# Binder replacements against L-2-amino-thiazoline-4-carboxylic acid hydrolase

The target is L-2-amino-thiazoline-4-carboxylic acid hydrolase from Eubacteriales, and the binder is a 64-residue minibinder.

Target sequence: MPKNDNVKSIRLYESVRNNIGEEAADSMAEIVYLSKSADFKRKFKWANEVCSYLENNYNDDQIKRIRMGCSCTPPPKYIEAVKKLYQESESLDEFCEKYNAAYGGNHSLWHEGNAVENTAVLFFSYPHCYCDCVQRVDGIVSKTWCLCTLGYTKKLFDAVLECDTEVELIESVKTGGNRCVMSISHKKIMRK

Starting binder sequence, the first template: MIELDEEDEDTFNNIRFRYGISDPKEIPLLRRIFYYLLENDIDSIDDLEDGEFEKLEEYVDIFE

Predicted complex (target, then binder):
């Protein structure tokens, strides 16, 4: 009997249940599973199995929702610190500058204006894939896997900005890019 | 402490990322987080849920 008790696979099960339905989650768990004792090679194999399964069974919008639901959680102290920087800042330029001064060793934050609307888009980036399942293996994974980081990004910036942001994956290391880059947009994020 | 070495680099990088740790002065904090994960048989800081961060932070705060 295959064990499916790894936190990562439990998150996947819950996400499929929440976004598609319990019968779909149960069916997937019979085929795609991960034990708590899995090593890094098994985790990488599992990650590819997950991507294949989702791509064969669901459309792009469903896949994005499912993978975002699998995201880990930003630590509360990190959220509090970034939110304080945002609240203390008088502009997005100042916010990004303060963020990069505090966290620039690992992360980058910048913004670009929207020429059509008087809004801005934030960009959140880091230079390396830190995902436990894939970071230890050199190799490319499907973009489907990397959509998980949008869940993390959204959890962080929804809390920091106190609004329901839209997030998109621009680039990722595991899909052949130089960095992981995510965009964060909401009509209330102003240029000024 | 005998389990810390350069071969734990991936785990340290994961912790750095999640807590935004980039200052060399914060290496002791990074080590305390790593020890917490080891003592509690937790594969990765990625595996922590919202309520579990409170326990980690209490452990780390004892260190100061």
């Amino acid at each position: 009997m295959p064990k499916n008790d790894n936190v990562k696979s439990i998150r996947l099960y819950e996400s499929v249940r929440n976004n598609i339905g319990e019968e779909a989650a149960d069916s997937m768990a019979e085929i795609v599973y991960l034990s708590k004792s899995a090593d890094f090679k098994r985790k990488f194999k599992w990650a590819n199995e997950v991507c294949s399964y989702l791509e064969n069974n669901y459309n792009d919008d469903q896949i994005k929702r499912i993978r975002m639901g699998c995201s880990c959680t930003p630590p509360p102290k990190y959220i509090e610190a970034v939110k304080k920087l945002y609240q203390e800042s008088e502009s997005l330029d100042e916010f990004c500058e303060k963020y990069n001064a505090a966290y620039g060793g690992n992360h980058s934050l910048w913004h670009e204006g929207n020429a059509v609307e008087n809004t801005a888009v934030l960009f959140f980036s880091y230079p390396h894939c830190y995902c436990d399942c894939v970071q230890r293996v050199d190799g490319i994974v499907s973009k489907t896997w990397c959509l998980c980081t949008l869940g993390y990004t959204k959890k962080l910036f929804d809390a920091v900005l106190e609004c329901d942001t839209e997030v998109e994956l621009i680039e990722s290391v595991k899909t052949g890019g130089n960095r992981c880059v995510m965009s964060i947009s909401h009509k209330k994020i102003m240029r000024k | 402490m005998i389990e810390l070495d350069e071969e734990d680099e991936d785990t340290f990088n994961n912790i750095r990322f999640r807590y935004g740790i980039s200052d060399p002065k914060e290496i002791p904090l990074l080590r305390r987080i790593f020890y917490y994960l080891l003592e509690n048989d937790i594969d990765s800081i990625d595996d922590l849920e919202d309520g579990e961060f409170e326990k980690l932070e209490e452990y780390v705060d004892i260190f100061e």

Everything below is computed: the structures are modelled, and each outcome rests on a structure prediction model's judgement of the interface, not on a laboratory measurement.

## S22T, D41Y, D47E and E49K

By the model's reckoning, the S22T, D41Y, D47E and E49K variant is a much weaker binder than the template. The template therefore stays as it was. All four positions lie in binder loops. In the template, Asp47 packs on target Val7 and forms a salt bridge with target Lys8, while Glu49 forms a salt bridge with target Arg11. Ser22 and Asp41 make only marginal contacts, the first near target Ala102, Tyr103, Gly105 and Asn106, the second near target Lys36. The new design has no reliably modelled placement on the target, so its contacts cannot be read. A likely contributor is E49K, which sets a positive side chain against the positive Arg11. D47E keeps its charge, and the four effects cannot be separated.

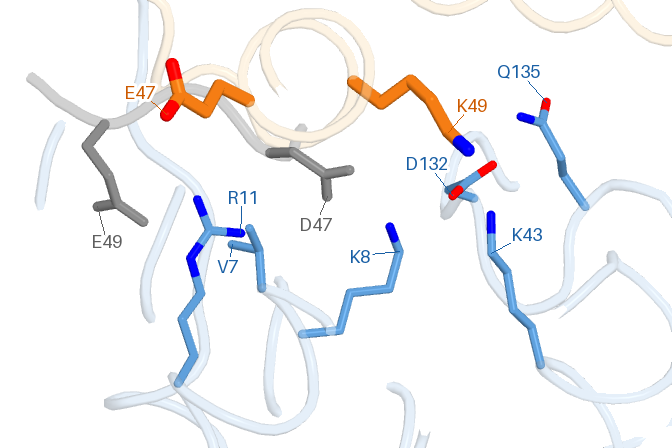
Close-up of E49K and D47E laid onto the earlier design's pose, with the old side chains in gray, the new ones in orange and target residues Val7, Lys8, Arg11, Lys43, Asp132 and Gln135 in blue. Only one of the repeated predictions is pictured each time, with dashes for its possible hydrogen bonds; only those that persist from model to model count as bonds in the text.

## S22N and I62Q

Given S22N and I62Q, the model would expect binding that is improved. Both replacements are carried forward into a new template. Ser22, in the loop after helix 1, only grazes the target. Asn22 packs on target Tyr103 and hydrogen-bonds to target Asn106. Position 62, in helix 3, has no steady target contact with either Ile or Gln. Elsewhere, binder Arg18 gives up its packing on target Cys72. The larger polar side chain at position 22 plausibly suits this polar patch of the target, but the two replacements arrive together and neither can be given sole credit.

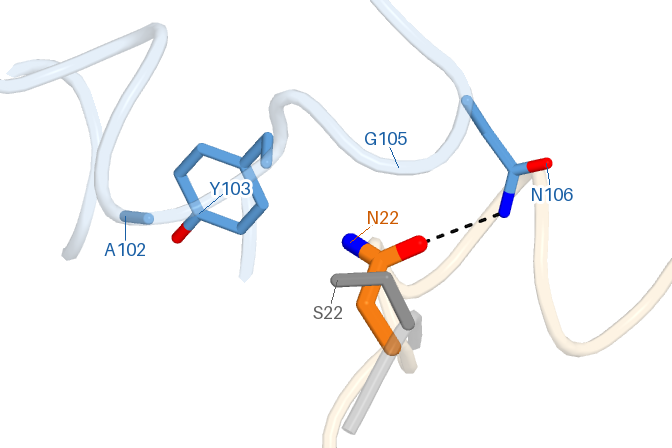
Close-up of S22N, with target residues Ala102, Tyr103, Gly105 and Asn106.

## E6Q, D46M, E49Y and D50L

After E6Q, D46M, E49Y and D50L, the binder is predicted to hold on to the target far more loosely than the template does. None of the four is kept. In the template, Glu6 in helix 1 has no steady target contact, and Asp50, at the start of helix 3, only brushes target Thr73. The two loop residues are more engaged: Asp46 packs on target Cys72 and its backbone hydrogen-bonds to target Arg11, while Glu49 forms a salt bridge with the same arginine. The model does not place the new design with confidence, so no replacement contacts can be described. Tyr49 cannot supply the negative charge that Glu49 offers Arg11, which may be part of the loss, though the other three replacements may share in it.

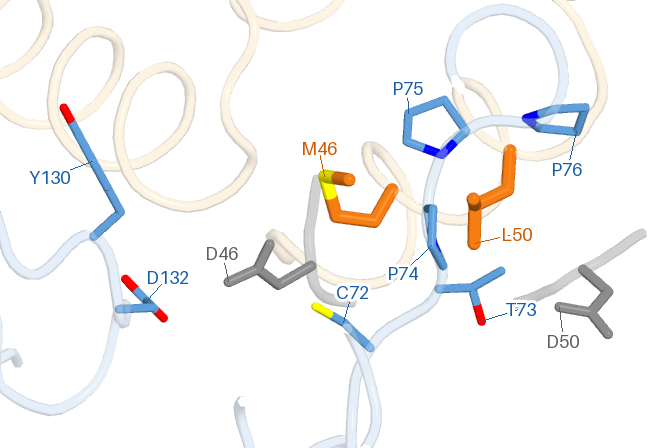
Close-up of D46M and D50L laid onto the earlier design's pose, with target residues Cys72, Thr73, Pro74, Pro75, Pro76, Tyr130 and Asp132.

## D46F and D47V

Binding to the target after D46F and D47V is predicted to be greatly reduced, and the template is unchanged. These neighbours sit in the loop that leads into helix 3. Asp46 packs on target Cys72 while its backbone hydrogen-bonds to target Arg11. Asp47 packs on target Val7 and forms a salt bridge with target Lys8. The variant yields no dependable placement, which leaves its own contacts unknown. Both replacements exchange a negative side chain for a hydrophobic one beside basic target residues, and that loss of charge is a reasonable suspect. The pair does not show which position matters more.

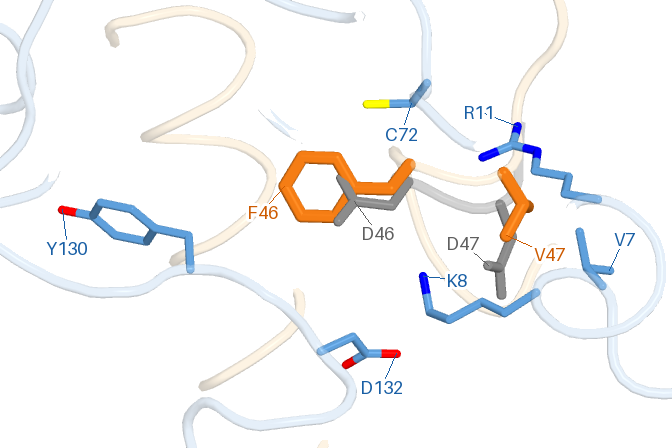
Close-up of D46F and D47V, with target residues Val7, Lys8, Arg11, Cys72, Tyr130 and Asp132.

## F53L

By the model's reckoning, the F53L variant is a weaker binder than the template, which keeps Phe53. Position 53 is on helix 3, where Phe packs on target Thr73, Pro75 and Pro76. Leu packs on the same three residues, so the local contacts alone do not explain the drop. The differences are elsewhere. Binder Asn14 gains a hydrogen bond to target Gln135, and Arg18 gains packing on target Cys72 and a hydrogen bond to the backbone of target Thr73. Against this, Asn22 loses its hydrogen bond to target Asn106, Asp46 its packing on Cys72, and Glu49 its salt bridge with target Arg11. Losing that charge pairing may outweigh the gains.

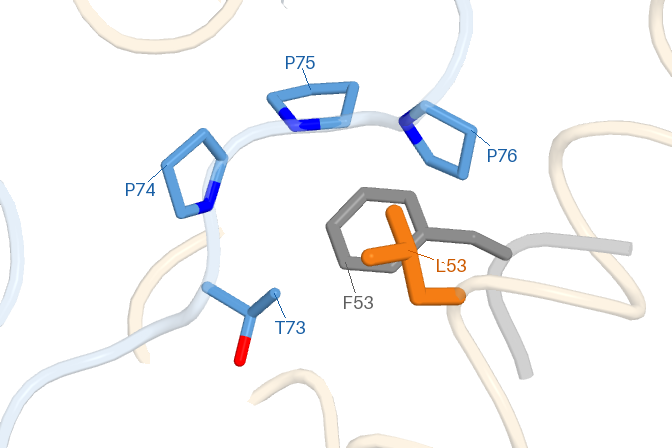
Close-up of F53L, with target residues Thr73, Pro74, Pro75 and Pro76.

## D50L

Given D50L, the model would expect binding that is improved. Leu50 joins the template. Asp50, at the start of helix 3, barely reaches target Thr73, whereas Leu50 packs on target Pro76. The one contact lost is the packing of binder Ser44 on target Asp132. As the only replacement made, D50L can be credited with the predicted gain. A hydrophobic side chain probably suits this proline-rich surface better than a charged one. The same replacement also appeared in the poorly predicted design with E6Q, D46M and E49Y, which suggests that the trouble there came from its companions.

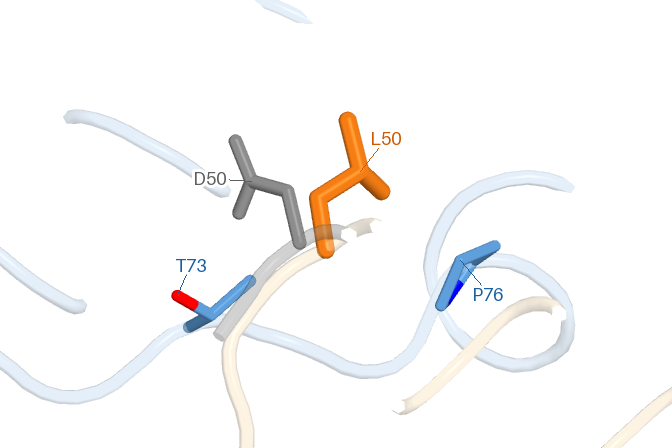
Close-up of D50L, with target residues Thr73 and Pro76.

## R18V, Y19F, G20N and E57Y

After R18V, Y19F, G20N and E57Y, the binder is predicted to hold on to the target far more loosely than the template does. The four are set aside. Arg18, in helix 1, packs on target Pro75 and Tyr152; Val18 keeps only Pro75. Phe19 packs on Pro75 just as Tyr19 does. In the following loop, Gly20 has slight contacts, while Asn20 packs on target Tyr103 and His107 and hydrogen-bonds to target Asn106. Tyr57, in helix 3, retains Glu57's packing on target Pro76 and Lys77 and its hydrogen bond to the Lys77 backbone. Asn14, Ser44 and Leu50 of the binder also gain contacts, but Asn22 loses a hydrogen bond to the backbone of target Ala102. The loss of Tyr152 packing may contribute, yet the contacts as a whole do not explain so large a drop.

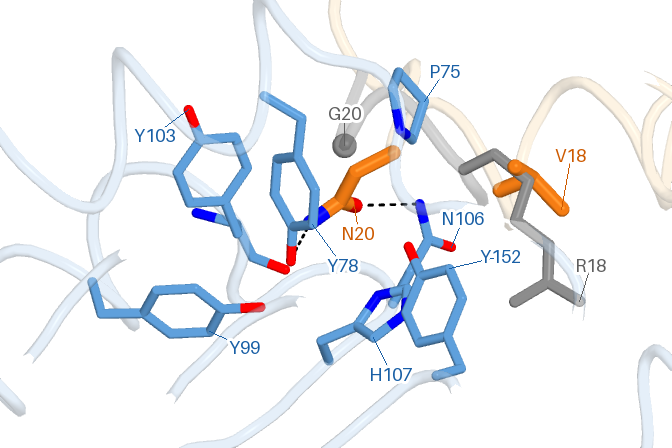
Close-up of G20N and R18V, with target residues Pro75, Tyr78, Tyr99, Tyr103, Asn106, His107 and Tyr152.

## E49L and L50W

Binding to the target after E49L and L50W is predicted to be greatly reduced, so Glu49 and Leu50 remain. Glu49, at the end of the loop, forms a salt bridge with target Arg11. Leu50, next along in helix 3, packs on target Pro76. With both replaced, the model finds no placement it can trust. Leu49 has no charge to offer Arg11, which is the simplest available explanation. Trp50 is also much bulkier than Leu50, and the design does not separate the two effects.

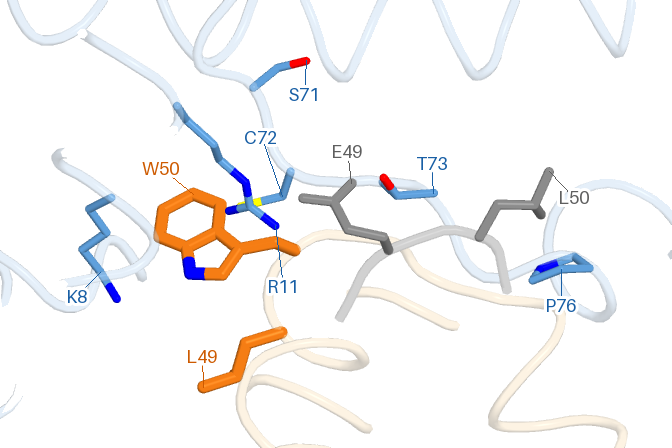
Close-up of L50W and E49L laid onto the earlier design's pose, with target residues Lys8, Arg11, Ser71, Cys72, Thr73 and Pro76.

## R16K, F17H, D23K and F53L

By the model's reckoning, the R16K, F17H, D23K and F53L variant is a stronger binder than the template. All four replacements are carried forward. In helix 1, Lys16 touches target Asn106 as lightly as Arg16 did. His17 keeps Phe17's packing on target His107, Tyr126 and Tyr130 and its backbone hydrogen bond to His107, and adds a hydrogen bond to His107. In the next loop, Asp23 has no steady contact, while Lys23 lightly meets target Ala101 and Ala102. Leu53, in helix 3, packs on target Thr73 and Pro76 but no longer on Pro75. Binder Glu7 gains a salt bridge with target Arg136, Leu50 gains packing on Thr73, and Asn22 loses its hydrogen bond to Asn106.

His17, both aromatic and polar, plausibly suits this mixed surface, but the gain belongs to the group. F53L was unfavorable alone when Asp50 was present; here it arrives with Leu50 already in place and three other replacements, so its own effect remains open.

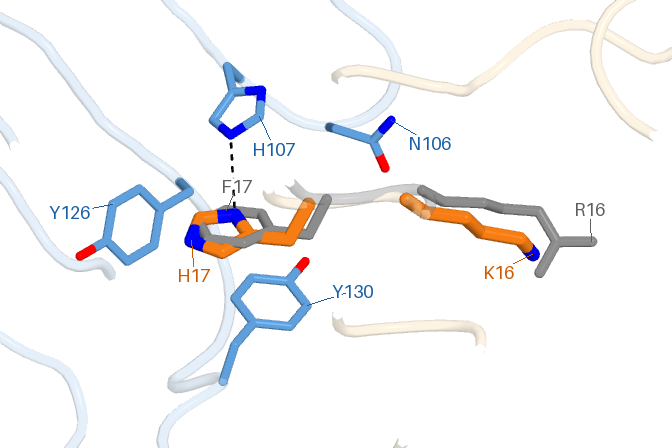
Close-up of F17H and R16K, with target residues Asn106, His107, Tyr126 and Tyr130.

## T11V, K25E, L38K and V60L

Given T11V, K25E, L38K and V60L, the model would expect binding that is improved. The four enter the template together. Position 11 is in helix 1, positions 25 and 38 are in helix 2, and position 60 is in helix 3. None has a steady target contact before or after replacement, and no contact changes elsewhere. The interface therefore offers no explanation. Any benefit would have to be indirect, and it cannot be assigned to one of the four.

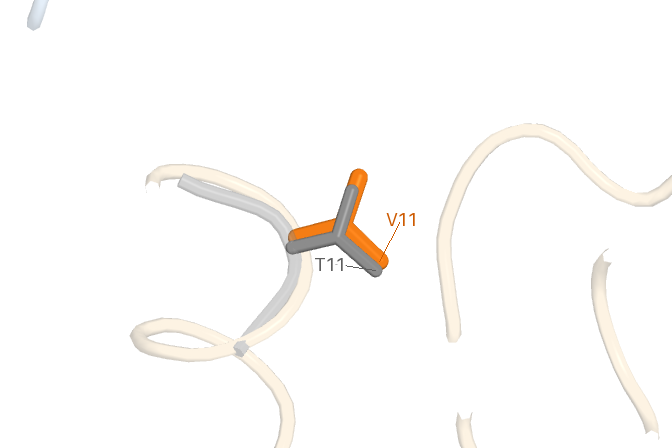
Close-up of T11V, where no target residue is close enough to be drawn.

## D46V and L53I

After D46V and L53I, the binder is predicted to hold on to the target more loosely than the template does. Asp46 and Leu53 are retained. Val46, in the loop, still packs on target Cys72 and keeps the backbone hydrogen bond to target Arg11. Ile53, in helix 3, holds target Thr73 but exchanges Pro76 for Pro75. Binder Asn14, Arg18 and Asn22 gain contacts, while Asp10 loses packing on target Gln135 and Lys23 loses a hydrogen bond to the backbone of target Ala102. Removing Asp46's negative charge near Arg11 may weaken the attraction even though the listed contacts survive, but L53I could be equally responsible.

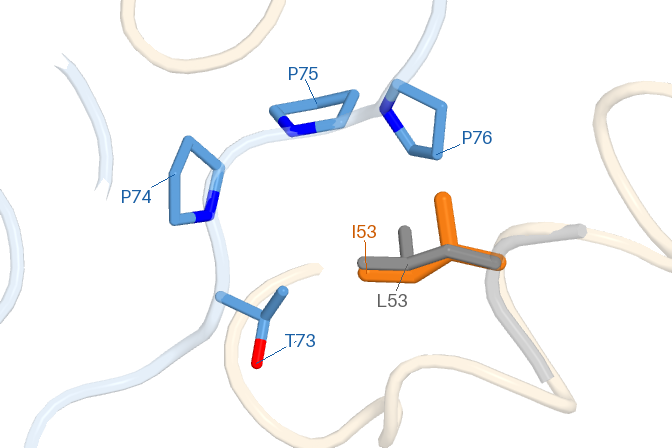
Close-up of L53I, with target residues Thr73, Pro74, Pro75 and Pro76.

## E6D, E7D, N14R and E57A

Binding to the target after E6D, E7D, N14R and E57A is predicted to be greatly reduced, and the template stands. In helix 1 of the template, Glu6 and Glu7 both form salt bridges with target Arg136, and Asn14 lightly touches target Tyr130. Glu57, in helix 3, packs on target Pro76 and Lys77 and hydrogen-bonds to the Lys77 backbone. The new design cannot be placed reliably. Ala57 is too small and nonpolar to reproduce Glu57's role, which may account for some of the loss. The two shorter acids and the added arginine are also possible causes.

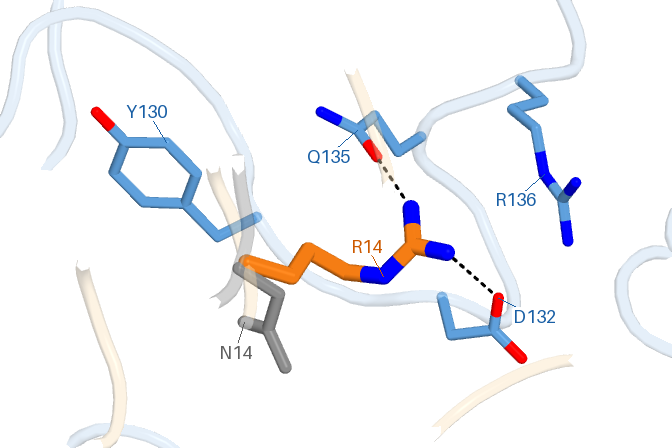
Close-up of N14R, with target residues Tyr130, Asp132, Gln135 and Arg136.

## R18V

By the model's reckoning, the R18V variant is a weaker binder than the template, so Arg18 stays. In helix 1, Arg18 packs on target Pro75 and Tyr152. Val18 keeps Pro75 but loses the packing on Tyr152, where only a backbone hydrogen bond now forms. Binder Asn14 and Asn22 gain contacts, while His17 loses packing on target His107, Lys23 its hydrogen bond to the Ala102 backbone, and Leu50 its packing on Thr73. This single replacement isolates the position: the longer arginine probably covers Tyr152 better than the small valine can.

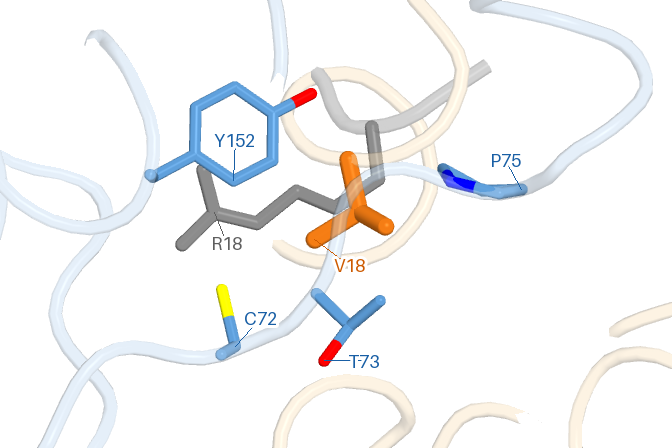
Close-up of R18V, with target residues Cys72, Thr73, Pro75 and Tyr152.

## K16R, Y19M, L48Q and L50A

Given K16R, Y19M, L48Q and L50A, the model would expect binding that is greatly diminished. The template is kept. Lys16 and Tyr19 are in helix 1, the former lightly touching target Asn106 and the latter packing on target Pro75. Leu48, in the loop, only grazes target Arg11 and Thr73, while Leu50 in helix 3 packs on Thr73 and Pro76. No trustworthy placement emerges for the variant. Ala50 offers much less hydrophobic surface than Leu50, a plausible weakness, but the loss of aromatic Tyr19 may matter as well.

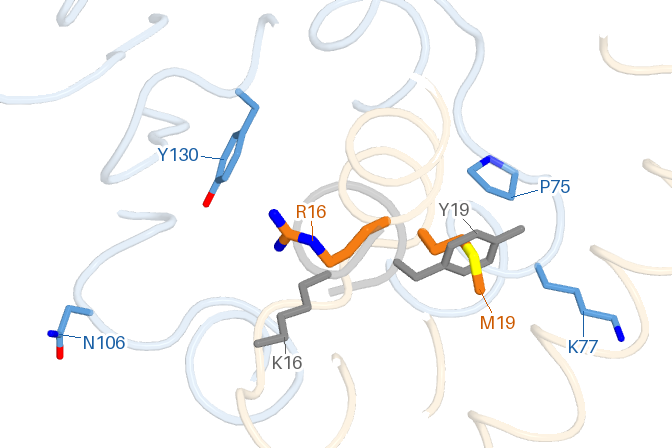
Close-up of Y19M and K16R, with target residues Pro75, Lys77, Asn106 and Tyr130.

## E7D, G20M, K23A and L50V

After E7D, G20M, K23A and L50V, the binder is predicted to hold on to the target more loosely than the template does, and the replacements are dropped. Asp7, in helix 1, keeps the salt bridge with target Arg136. Met20, in the loop, packs on target Tyr78, Tyr103, Asn106 and His107, where Gly20 made only light contact. Ala23 loses Lys23's hydrogen bond to the Ala102 backbone, and Val50 reduces Leu50's packing on target Thr73 and Pro76 to slight contact. Binder Asn13, His17 and Arg18 each lose a contact too. Smaller side chains at positions 23 and 50 may cost more than Met20 gains, though the group cannot be divided.

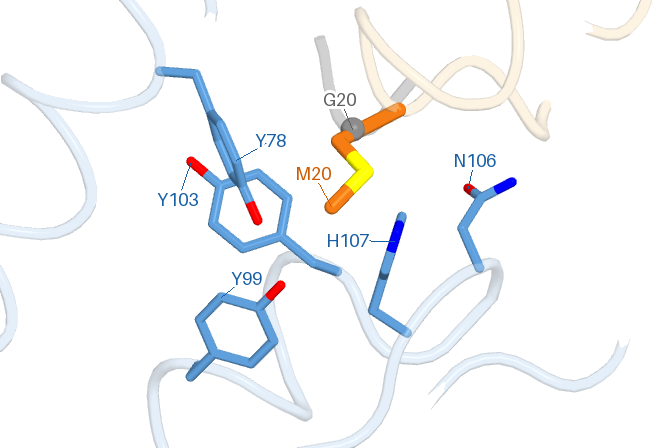
Close-up of G20M, with target residues Tyr78, Tyr99, Tyr103, Asn106 and His107.

## Y19Q, G20S, N22S and L50V

Binding to the target after Y19Q, G20S, N22S and L50V is predicted to be greatly reduced, and the template does not change. Tyr19, in helix 1, packs on target Pro75. In the adjoining loop, Gly20 makes light contacts, and Asn22 packs on target Tyr103 and Gly105 and hydrogen-bonds to the Ala102 backbone. Leu50, in helix 3, packs on target Thr73 and Pro76. The variant has no confidently modelled placement. Gln19 lacks the aromatic ring that meets Pro75, which may contribute, but three other positions change with it.

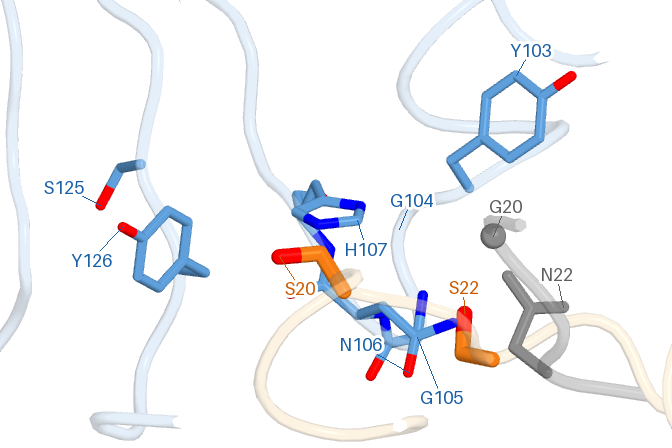
Close-up of N22S and G20S laid onto the earlier design's pose, with target residues Tyr103, Gly104, Gly105, Asn106, His107, Ser125 and Tyr126.

## The best design overall

The best design is the template completed by T11V, K25E, L38K and V60L. It also carries S22N, I62Q, D50L, R16K, F17H, D23K and F53L, and it is predicted to bind far better than the starting binder.

Final binder sequence: MIELDEEDEDVFNNIKHRYGINKPEEIPLLRRIFYYLKENDIDSIDDLELGELEKLEEYLDQFE

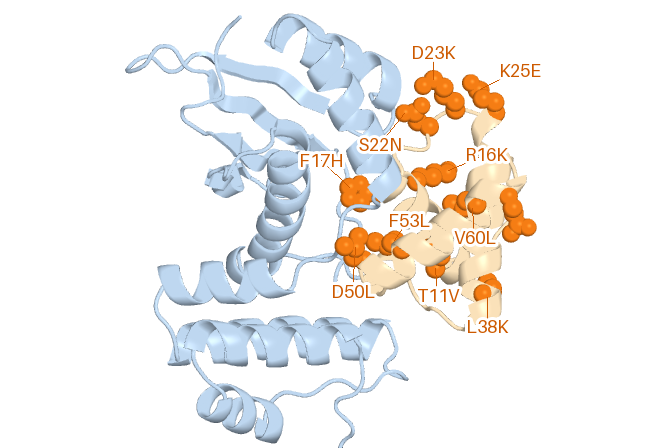
The whole final complex, with the target in pale blue, the binder in pale orange and the side chains that differ from the start as orange spheres.

## What this target wants from a binder

The predictions favor acidic binder residues opposite the target's basic ones. Glu6, Glu7 and Asp10 meet Arg136; Asp43 meets Lys36; Asp47 meets Lys8; Glu49 meets Arg11; and Asp61 meets Lys77. Every design that replaces Glu49 is predicted to be much weaker, as is every one that replaces Asp47, even with Glu, though always alongside other changes. Asp46 is also best kept: Met, Phe and Val all appear only in weaker designs.

Against target Thr73 and Pro76, the predictions favor a mid-sized hydrophobic side chain at position 50. Leu is supported over Asp by a single replacement, while Trp, Ala and Val occur only in weaker combinations. Position 53 also needs a hydrophobic residue, but the choice between Phe and Leu appears to depend on its surroundings.

In helix 1, Arg18 is clearly favored over Val for covering Tyr152. Tyr19 is the safer choice against Pro75, and His17 suits the His107, Tyr126 and Tyr130 surface in the best design. In the loop that follows, Asn22 and Lys23 reach the target around Ala102, and Gly20 is best left alone, since added contacts there never accompany a predicted gain.

The main things to avoid are losing negative charge beside Arg11 and Lys8, and shrinking the side chains at positions 18 and 50. More contacts do not guarantee a better prediction, and replacements far from the interface can accompany a gain that the contacts do not explain.